Biochemist: The target is a Rha family transcriptional regulator, and the sequence may be just one domain of it. The binder is a 79-residue minibinder.
Target sequence: MEDFLRAIHNAVKDAGASNIAEKMGLSHVSLLQRANPDNDAHKLTVNHLHQILQFTEDMRILEVLANRFGFDLVAKERPEATGMDRAMLSFSKEMAEVTLEVHKAMADGRICQIEKQAIRREIAEARVSLDQLEESVKVA
Starting binder: SEEARRIRASTRRLFAQLEEKLKEYRALEAEEEEDEETGAAKDEERNRERYQRMVAAIQAAQEIMAALFSNQARLNALQ

Computed backbone of the complex, before any changes:
Amino acid sequence: MEDFLRAIHNAVKDAGASNIAEKMGLSHVSLLQRANPDNDAHKLTVNHLHQILQFTEDMRILEVLANRFGFDLVAKERPEATGMDRAMLSFSKEMAEVTLEVHKAMADGRICQIEKQAIRREIAEARVSLDQLEESVKVA
Amino acid sequence: SEEARRIRASTRRLFAQLEEKLKEYRALEAEEEEDEETGAAKDEERNRERYQRMVAAIQAAQEIMAALFSNQARLNALQ
């Protein structure tokens, strides 16, 4: 908990507490009191945390929180948009690749670690093609 | 059973056909990438014809996948 509160405090200070407070609709003093890990009299709400994340864009806050629960924070990479027909074609192809890879793995009656990795690789490629379709929808 | 054996043989042939269609699609993708690198990508008729072949390959793959799902449903019904 202290690591998380410290990350919030540092994010506010590094981004400029006056600037962040203005964007949040708080006084400079009120923000600093709420972001102070040693101040029990003023609490940071979930809405305040969301705004701090939004306006500072400091991912150390999320990284500390994720690590506390045994997870890593990974930035989501976004493929470039393409034409809708092209994105749909690529996704359809990747679904067929997953189908074929699962079949190859199951043909031996057992799925070994190498075959599991091959299936996961095709799944990852299918996810990228879905992300590309999503980006293409945004600009269509 | 003999019916199950026939369905499994059909399934093996369908997966071989699916693999061939995906190989065809990948070859067309590779050709497209080469044309872009060499500057041949300006030939609009060639590009259109290649795209039509890519679409046809995936349409065939989708039909094969539908047949594979049908075969699996038939096998499940025998159990």
No binding has been measured here: the structures and the outcomes are all computed predictions. I'll call the best design so far the parent, which for now is the starting binder. Take the variant with F15Y and Y25H, both on the binder's first helix. Does it raise binding?

Structural biologist: It doesn't; predicted binding is lower. In the parent, Phe15 packs against the target's His103, and Tyr25 lies against the target's Leu89 and Lys93. Tyr15 and His25 are modelled touching those same residues, so the contacts don't explain the loss. The parent stays as it is.

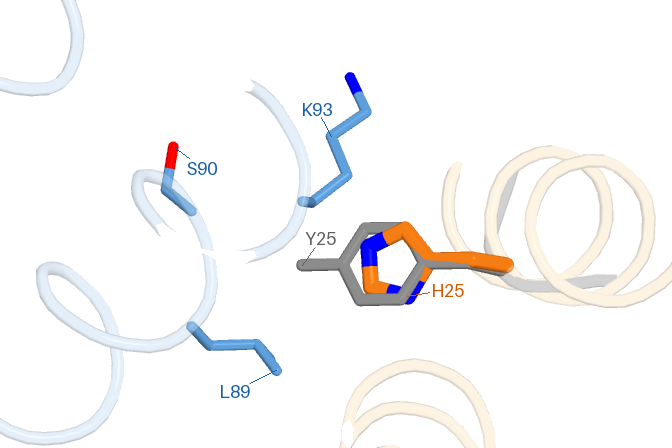
Close-up of Y25H, with the old side chain in gray, the new one in orange, and the target's Leu89, Ser90 and Lys93 in blue. Here and below, any dashes link polar atoms that lie close in one sampled model; a bond that most other predictions lack is treated as absent in the text.

Biochemist: Next, E19A with E32H, again both on the first helix. Would this variant outcompete the parent for the target?

Structural biologist: No, it would plausibly lose, and by a large predicted margin. Glu19 packs on the target's Leu100 and forms a salt bridge with its Lys104, while Glu32 forms one with the target's Arg86. The model can't place the variant confidently, so its new contacts can't be read. A likely reason is that both changes remove a negative charge that faced a positive one. The parent is unchanged.

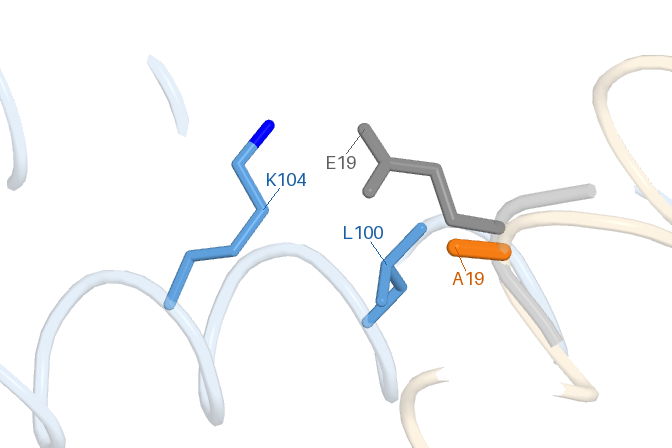
Close-up of E19A, with the target's Leu100 and Lys104.

Biochemist: What about E19R on the first helix together with Y51F on the second? Does the binder hold onto the target any differently?

Structural biologist: Yes, it is predicted to lose hold, and badly. Glu19 is the partner of the target's Lys104, and Tyr51 packs on the target's Arg86 and Leu89. No reliable placement comes out for the variant. Arg19 would probably repel Lys104, since both are positive. Y51F removes only a hydroxyl, but its share of the loss can't be separated. We keep the parent.

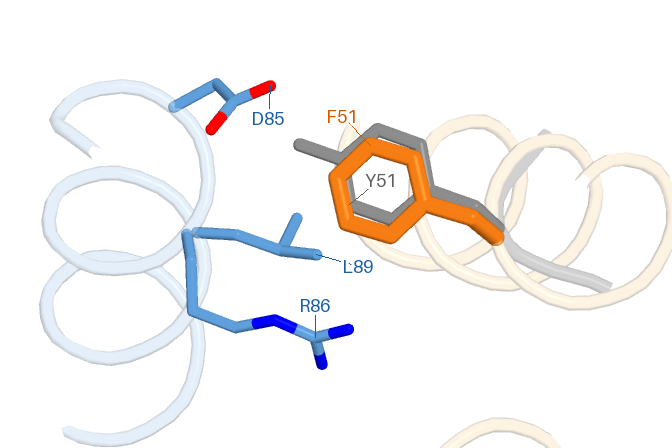
Close-up of Y51F, with the target's Asp85, Arg86 and Leu89.

Biochemist: Now L18Q and E32A, both on the first helix. Do they raise binding?

Structural biologist: They don't; the variant is predicted to bind far worse. Leu18 packs on the target's Leu100, and Glu32 holds the salt bridge with the target's Arg86. The variant's pose is too uncertain to show what replaces those contacts. The loss fits putting a polar amide against an oily leucine while also giving up a charge pair, though the two effects can't be told apart. The parent stands.

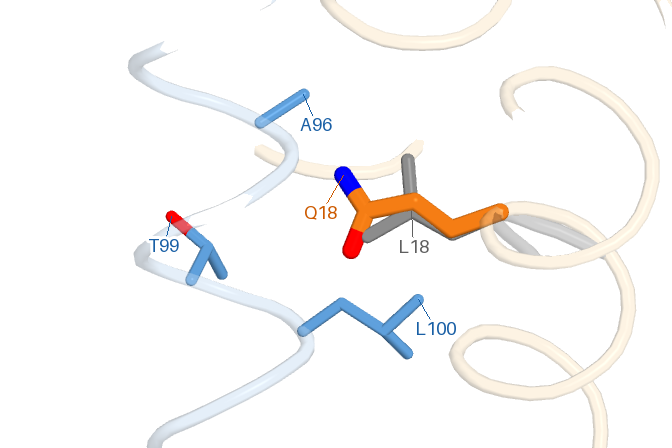
Close-up of L18Q, with the variant laid onto the earlier design's pose and the target's Ala96, Thr99 and Leu100 drawn.

Biochemist: E19D keeps the negative charge, and here it comes with Y25I. Would that variant outcompete the parent?

Structural biologist: Plausibly not; it is predicted to lose heavily. Glu19 reaches the target's Lys104 and Leu100, and Tyr25 covers the target's Leu89 and Lys93. Again there is no trustworthy pose to read. Aspartate is shorter than glutamate and may not reach Lys104 as well, but isoleucine also takes away an aromatic ring, so the blame stays shared. The parent is retained.

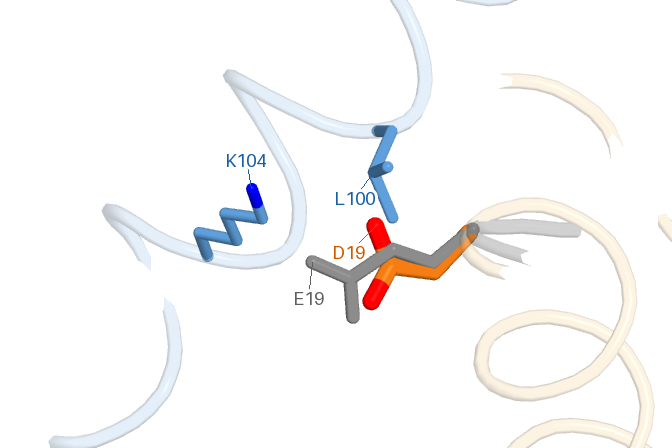
Close-up of E19D, with the target's Leu100 and Lys104.

Biochemist: Moving to the second helix, take M54H with V55R. Is the hold on the target any different?

Structural biologist: Yes, it is predicted to be weaker. Met54 only grazes the target's Arg86 and Leu89, whereas Val55 packs firmly on Leu89. The variant's own contacts are not resolved. Arg55 probably suits this spot poorly, because it brings a positive charge to an oily contact with Arg86 nearby. The parent carries on.

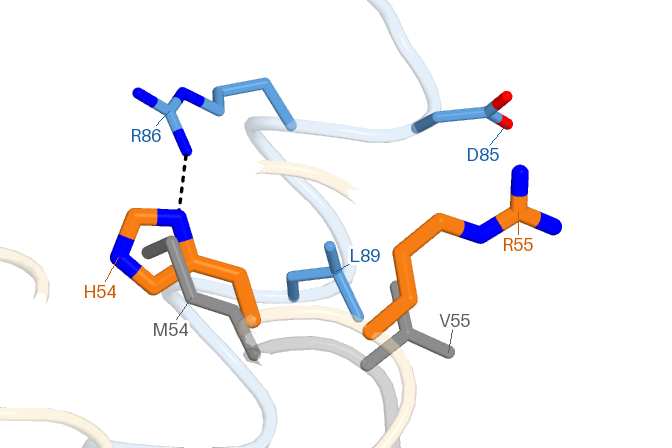
Close-up of M54H and V55R, with the target's Asp85, Arg86 and Leu89.

Biochemist: L22I on the first helix and M65F on the second both stay hydrophobic. Do they raise binding?

Structural biologist: They don't; predicted binding drops. Leu22 packs on the target's Ala96, Glu97 and Leu100, and Ile22 keeps all three and adds Lys93. Met65 touches Ala96, and Phe65 adds Thr99. However, the unchanged Glu19 loses its salt bridge with the target's Lys104, which may outweigh the added packing. The parent remains.

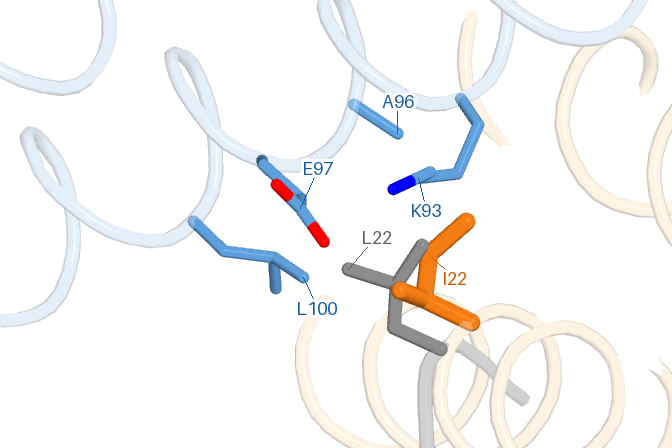
Close-up of L22I, with the target's Lys93, Ala96, Glu97 and Leu100.

Biochemist: Next is E32W on the first helix with I58V on the second. Would this one outcompete the parent?

Structural biologist: No, it would plausibly lose, with a large predicted drop. Glu32 pairs with the target's Arg86, and Ile58 packs on the target's Leu89, Ser92 and Lys93. The variant gets no dependable pose. Tryptophan has no charge to offer Arg86, which is a likely cause. Valine is only slightly smaller than isoleucine, but its effect isn't isolated. The parent is kept.

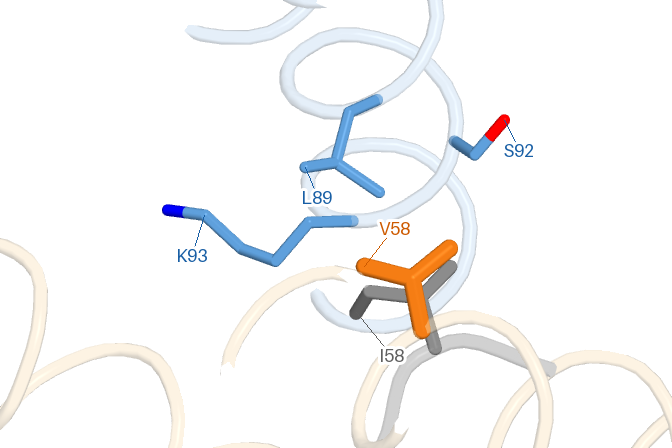
Close-up of I58V, with the target's Leu89, Ser92 and Lys93.

Biochemist: R26A and E29Y are close together on the first helix. With both in place, does the binder hold on any differently?

Structural biologist: Yes, it is predicted to hold far less well. Arg26 forms a salt bridge with the target's Glu97, while Glu29 makes only slight contact with the target's Lys93. The new side chains can't be placed with confidence. Alanine can't pair with Glu97, so losing that charge is the likelier problem. The parent doesn't change.

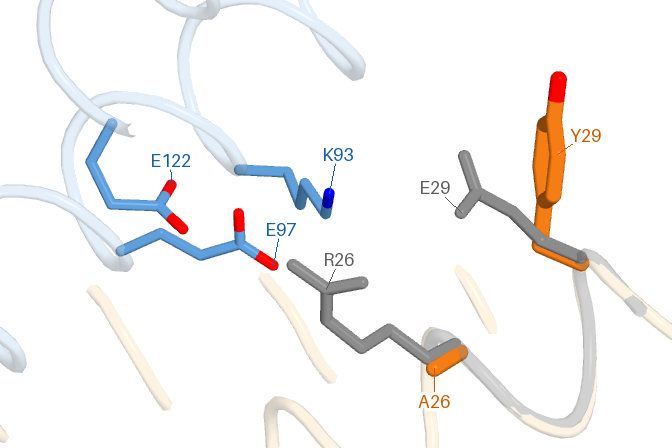
Close-up of R26A and E29Y, with the target's Lys93, Glu97 and Glu122.

Biochemist: How about L22F with Y25F? Does that raise binding?

Structural biologist: It doesn't; predicted binding falls a long way. Leu22 sits on the target's Ala96, Glu97 and Leu100, and Tyr25 on its Leu89 and Lys93. Both new residues are hydrophobic, and Y25F costs just a hydroxyl. Without a confident pose, the contacts don't say which change does the harm. The parent holds its place.

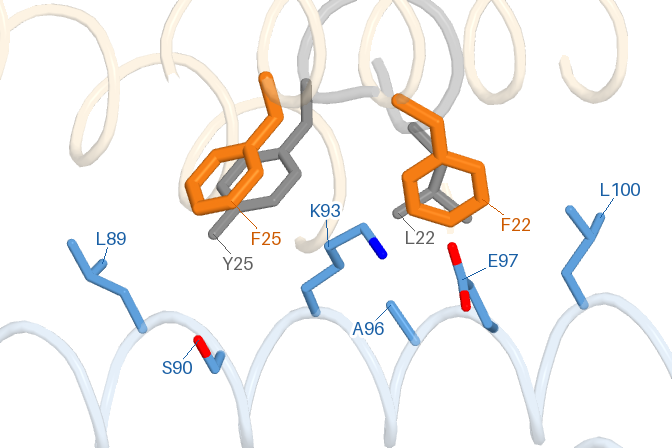
Close-up of L22F and Y25F, with the target's Leu89, Ser90, Lys93, Ala96, Glu97 and Leu100.

Biochemist: Now F15M and L22S, both on the first helix. Would that variant outcompete the parent?

Structural biologist: Plausibly not; a heavy loss is predicted. Phe15 packs on the target's His103, and Leu22 on the target's Ala96, Glu97 and Leu100. The variant's contacts can't be trusted. Serine is small and polar, so it probably gives up much of the oily contact at 22, but this pair alone can't clear F15M. The parent stays put.

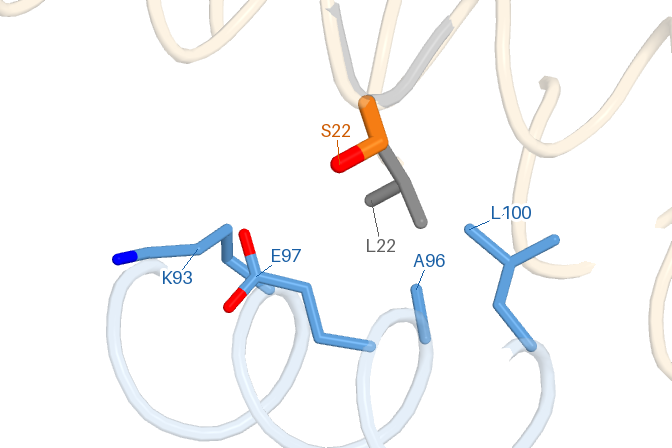
Close-up of L22S, with the target's Lys93, Ala96, Glu97 and Leu100.

Biochemist: F15M comes up again, this time with F69H on the second helix. Is the hold on the target any different?

Structural biologist: Yes, it is predicted to be better. Met15 keeps the target's His103 and adds its Lys104. Residue 69 has no steady target contact before or after. Elsewhere, Tyr51 gains a hydrogen bond to the target's Asp85, and Leu68 now packs on His103. Methionine's flexibility may help it cover both residues, though F69H could contribute indirectly. Both changes carry forward, and this variant is the new parent.

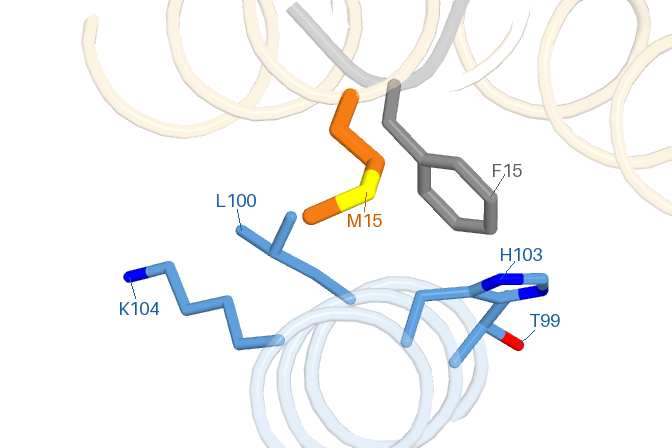
Close-up of F15M, with the target's Thr99, Leu100, His103 and Lys104.

Biochemist: On that new parent, try R26L on the first helix and Q62H on the second. Do they raise binding?

Structural biologist: They don't; predicted binding is much lower. Arg26 loses its salt bridge with the target's Glu97, and Leu26 merely brushes Glu97 and Lys93. His62 does gain ground: Gln62 hardly met the target's Ser92, while the histidine hydrogen-bonds to Ser92's backbone and packs on Ser92 and Met95. Tyr51 also picks up Arg86. These gains apparently don't make up for the lost charge pair. The parent is still the F15M, F69H design.

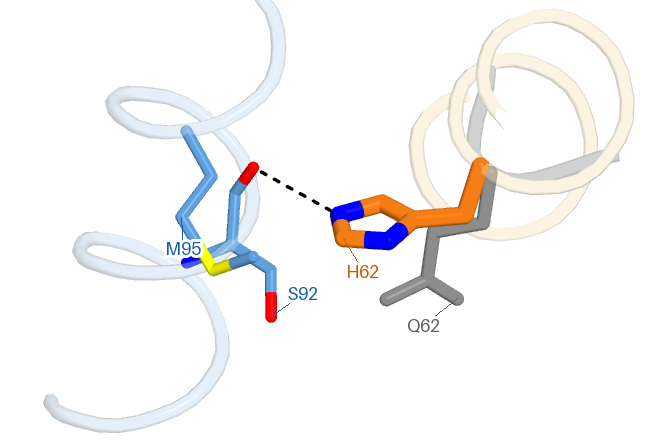
Close-up of Q62H, with the target's Ser92 and Met95.

Biochemist: Now M15I on the first helix with M65E on the second. Would this variant outcompete the parent?

Structural biologist: Yes, plausibly it would; the prediction ranks it higher. Ile15 keeps the target's His103 but drops Lys104. Met65 packs on the target's Met95, Ala96 and Thr99; Glu65 gives up Met95, keeps the other two and adds a hydrogen bond to Thr99. Leu18 also gains Thr99. A polar partner for Thr99 is a plausible reason, but the two changes aren't separated. Both carry forward into a new parent.

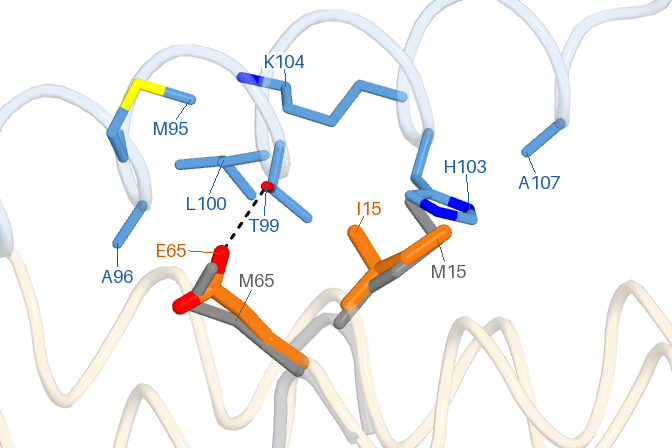
Close-up of M65E and M15I, with the target's Met95, Ala96, Thr99, Leu100, His103, Lys104 and Ala107.

Biochemist: From there, take L22Q and Y25K on the first helix. Does the binder hold on any differently?

Structural biologist: Yes, it is predicted to lose hold badly. Gln22 keeps the target's Ala96, Glu97 and Leu100 and adds hydrogen bonds to Glu97 and to Lys93's backbone. Lys25 keeps Lys93 but loses Leu89, and it sets two positive charges side by side, which probably hurts. Glu29 gains packing and a salt bridge with Lys93, and Tyr51 gains Asp85, but Leu18 loses Thr99 and Ile58 loses Lys93. The parent is unchanged.

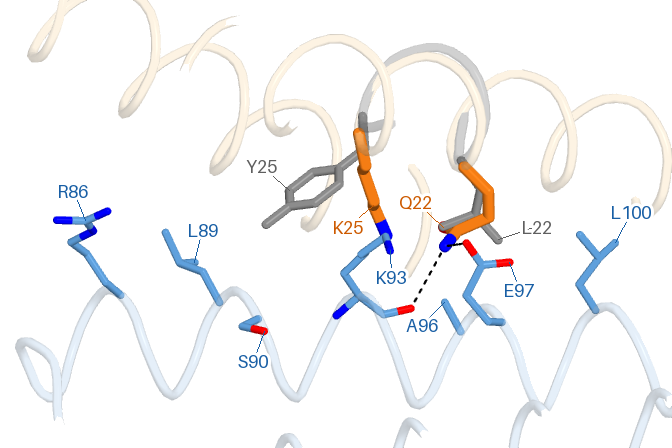
Close-up of L22Q and Y25K, with the target's Arg86, Leu89, Ser90, Lys93, Ala96, Glu97 and Leu100.

Biochemist: And L22F on the first helix with E65K on the second? Does that raise binding?

Structural biologist: It doesn't; predicted binding is far lower. Phe22 keeps all of Leu22's contacts and adds the target's Lys93. Lys65 still packs on the target's Thr99 but loses Ala96 and the hydrogen bond. Ile15 gains Lys104 and Met54 gains Leu89, while Leu18 loses Thr99 and Val55 loses Leu89. Those scattered losses may matter more than the gains, but neither change can be singled out. The parent stays.

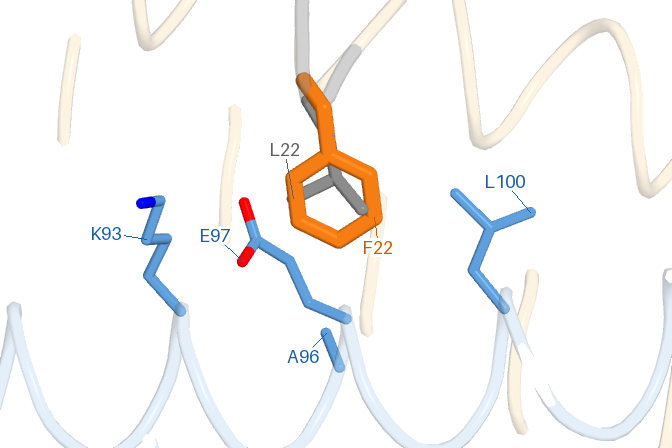
Close-up of L22F, with the target's Lys93, Ala96, Glu97 and Leu100.

Biochemist: So which design ends up on top?

Structural biologist: The parent carrying F15I, M65E and F69H, which is predicted to bind far better than the starting binder.
Final binder: SEEARRIRASTRRLIAQLEEKLKEYRALEAEEEEDEETGAAKDEERNRERYQRMVAAIQAAQEIEAALHSNQARLNALQ

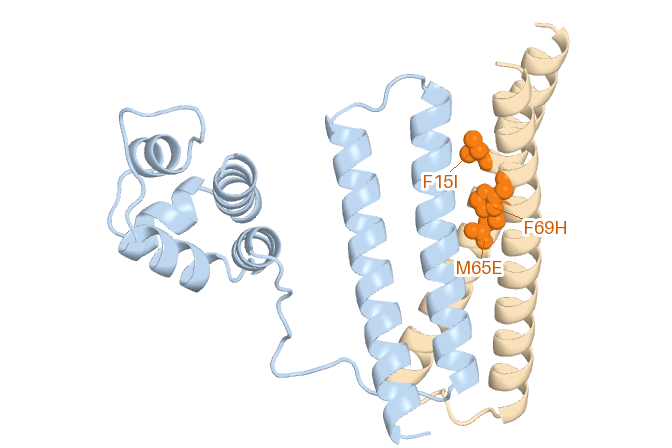
The whole final complex, with the target in pale blue, the binder in pale orange, and the side chains that differ from the start as orange spheres.

Biochemist: What does this target want from a binder, then?

Structural biologist: The predictions favor an oily stripe flanked by matched charges. On the first helix, they favor leucine at 18 and 22, against the target's Leu100 and its neighbors. Isoleucine, phenylalanine, serine and glutamine at 22 all sit in losing variants, though always beside a second change. Position 15 favors a flexible or branched hydrophobe, methionine or isoleucine, near His103. Tyrosine is the favored residue at 25, over Leu89 and Lys93.

The charges call for glutamate at 19 for Lys104, arginine at 26 for Glu97, and glutamate at 32 for Arg86. Every replacement tried at these three comes with a large predicted loss, again always in pairs.

On the second helix, Tyr51, Val55 and Ile58 gather around Leu89, and glutamate at 65 suits Thr99. What to avoid is a positive charge near Lys93, Lys104 or Arg86, a polar residue in the leucine stripe, or the loss of a salt bridge in exchange for a little extra packing. Since most changes come in pairs, these are leanings for each position, not proofs.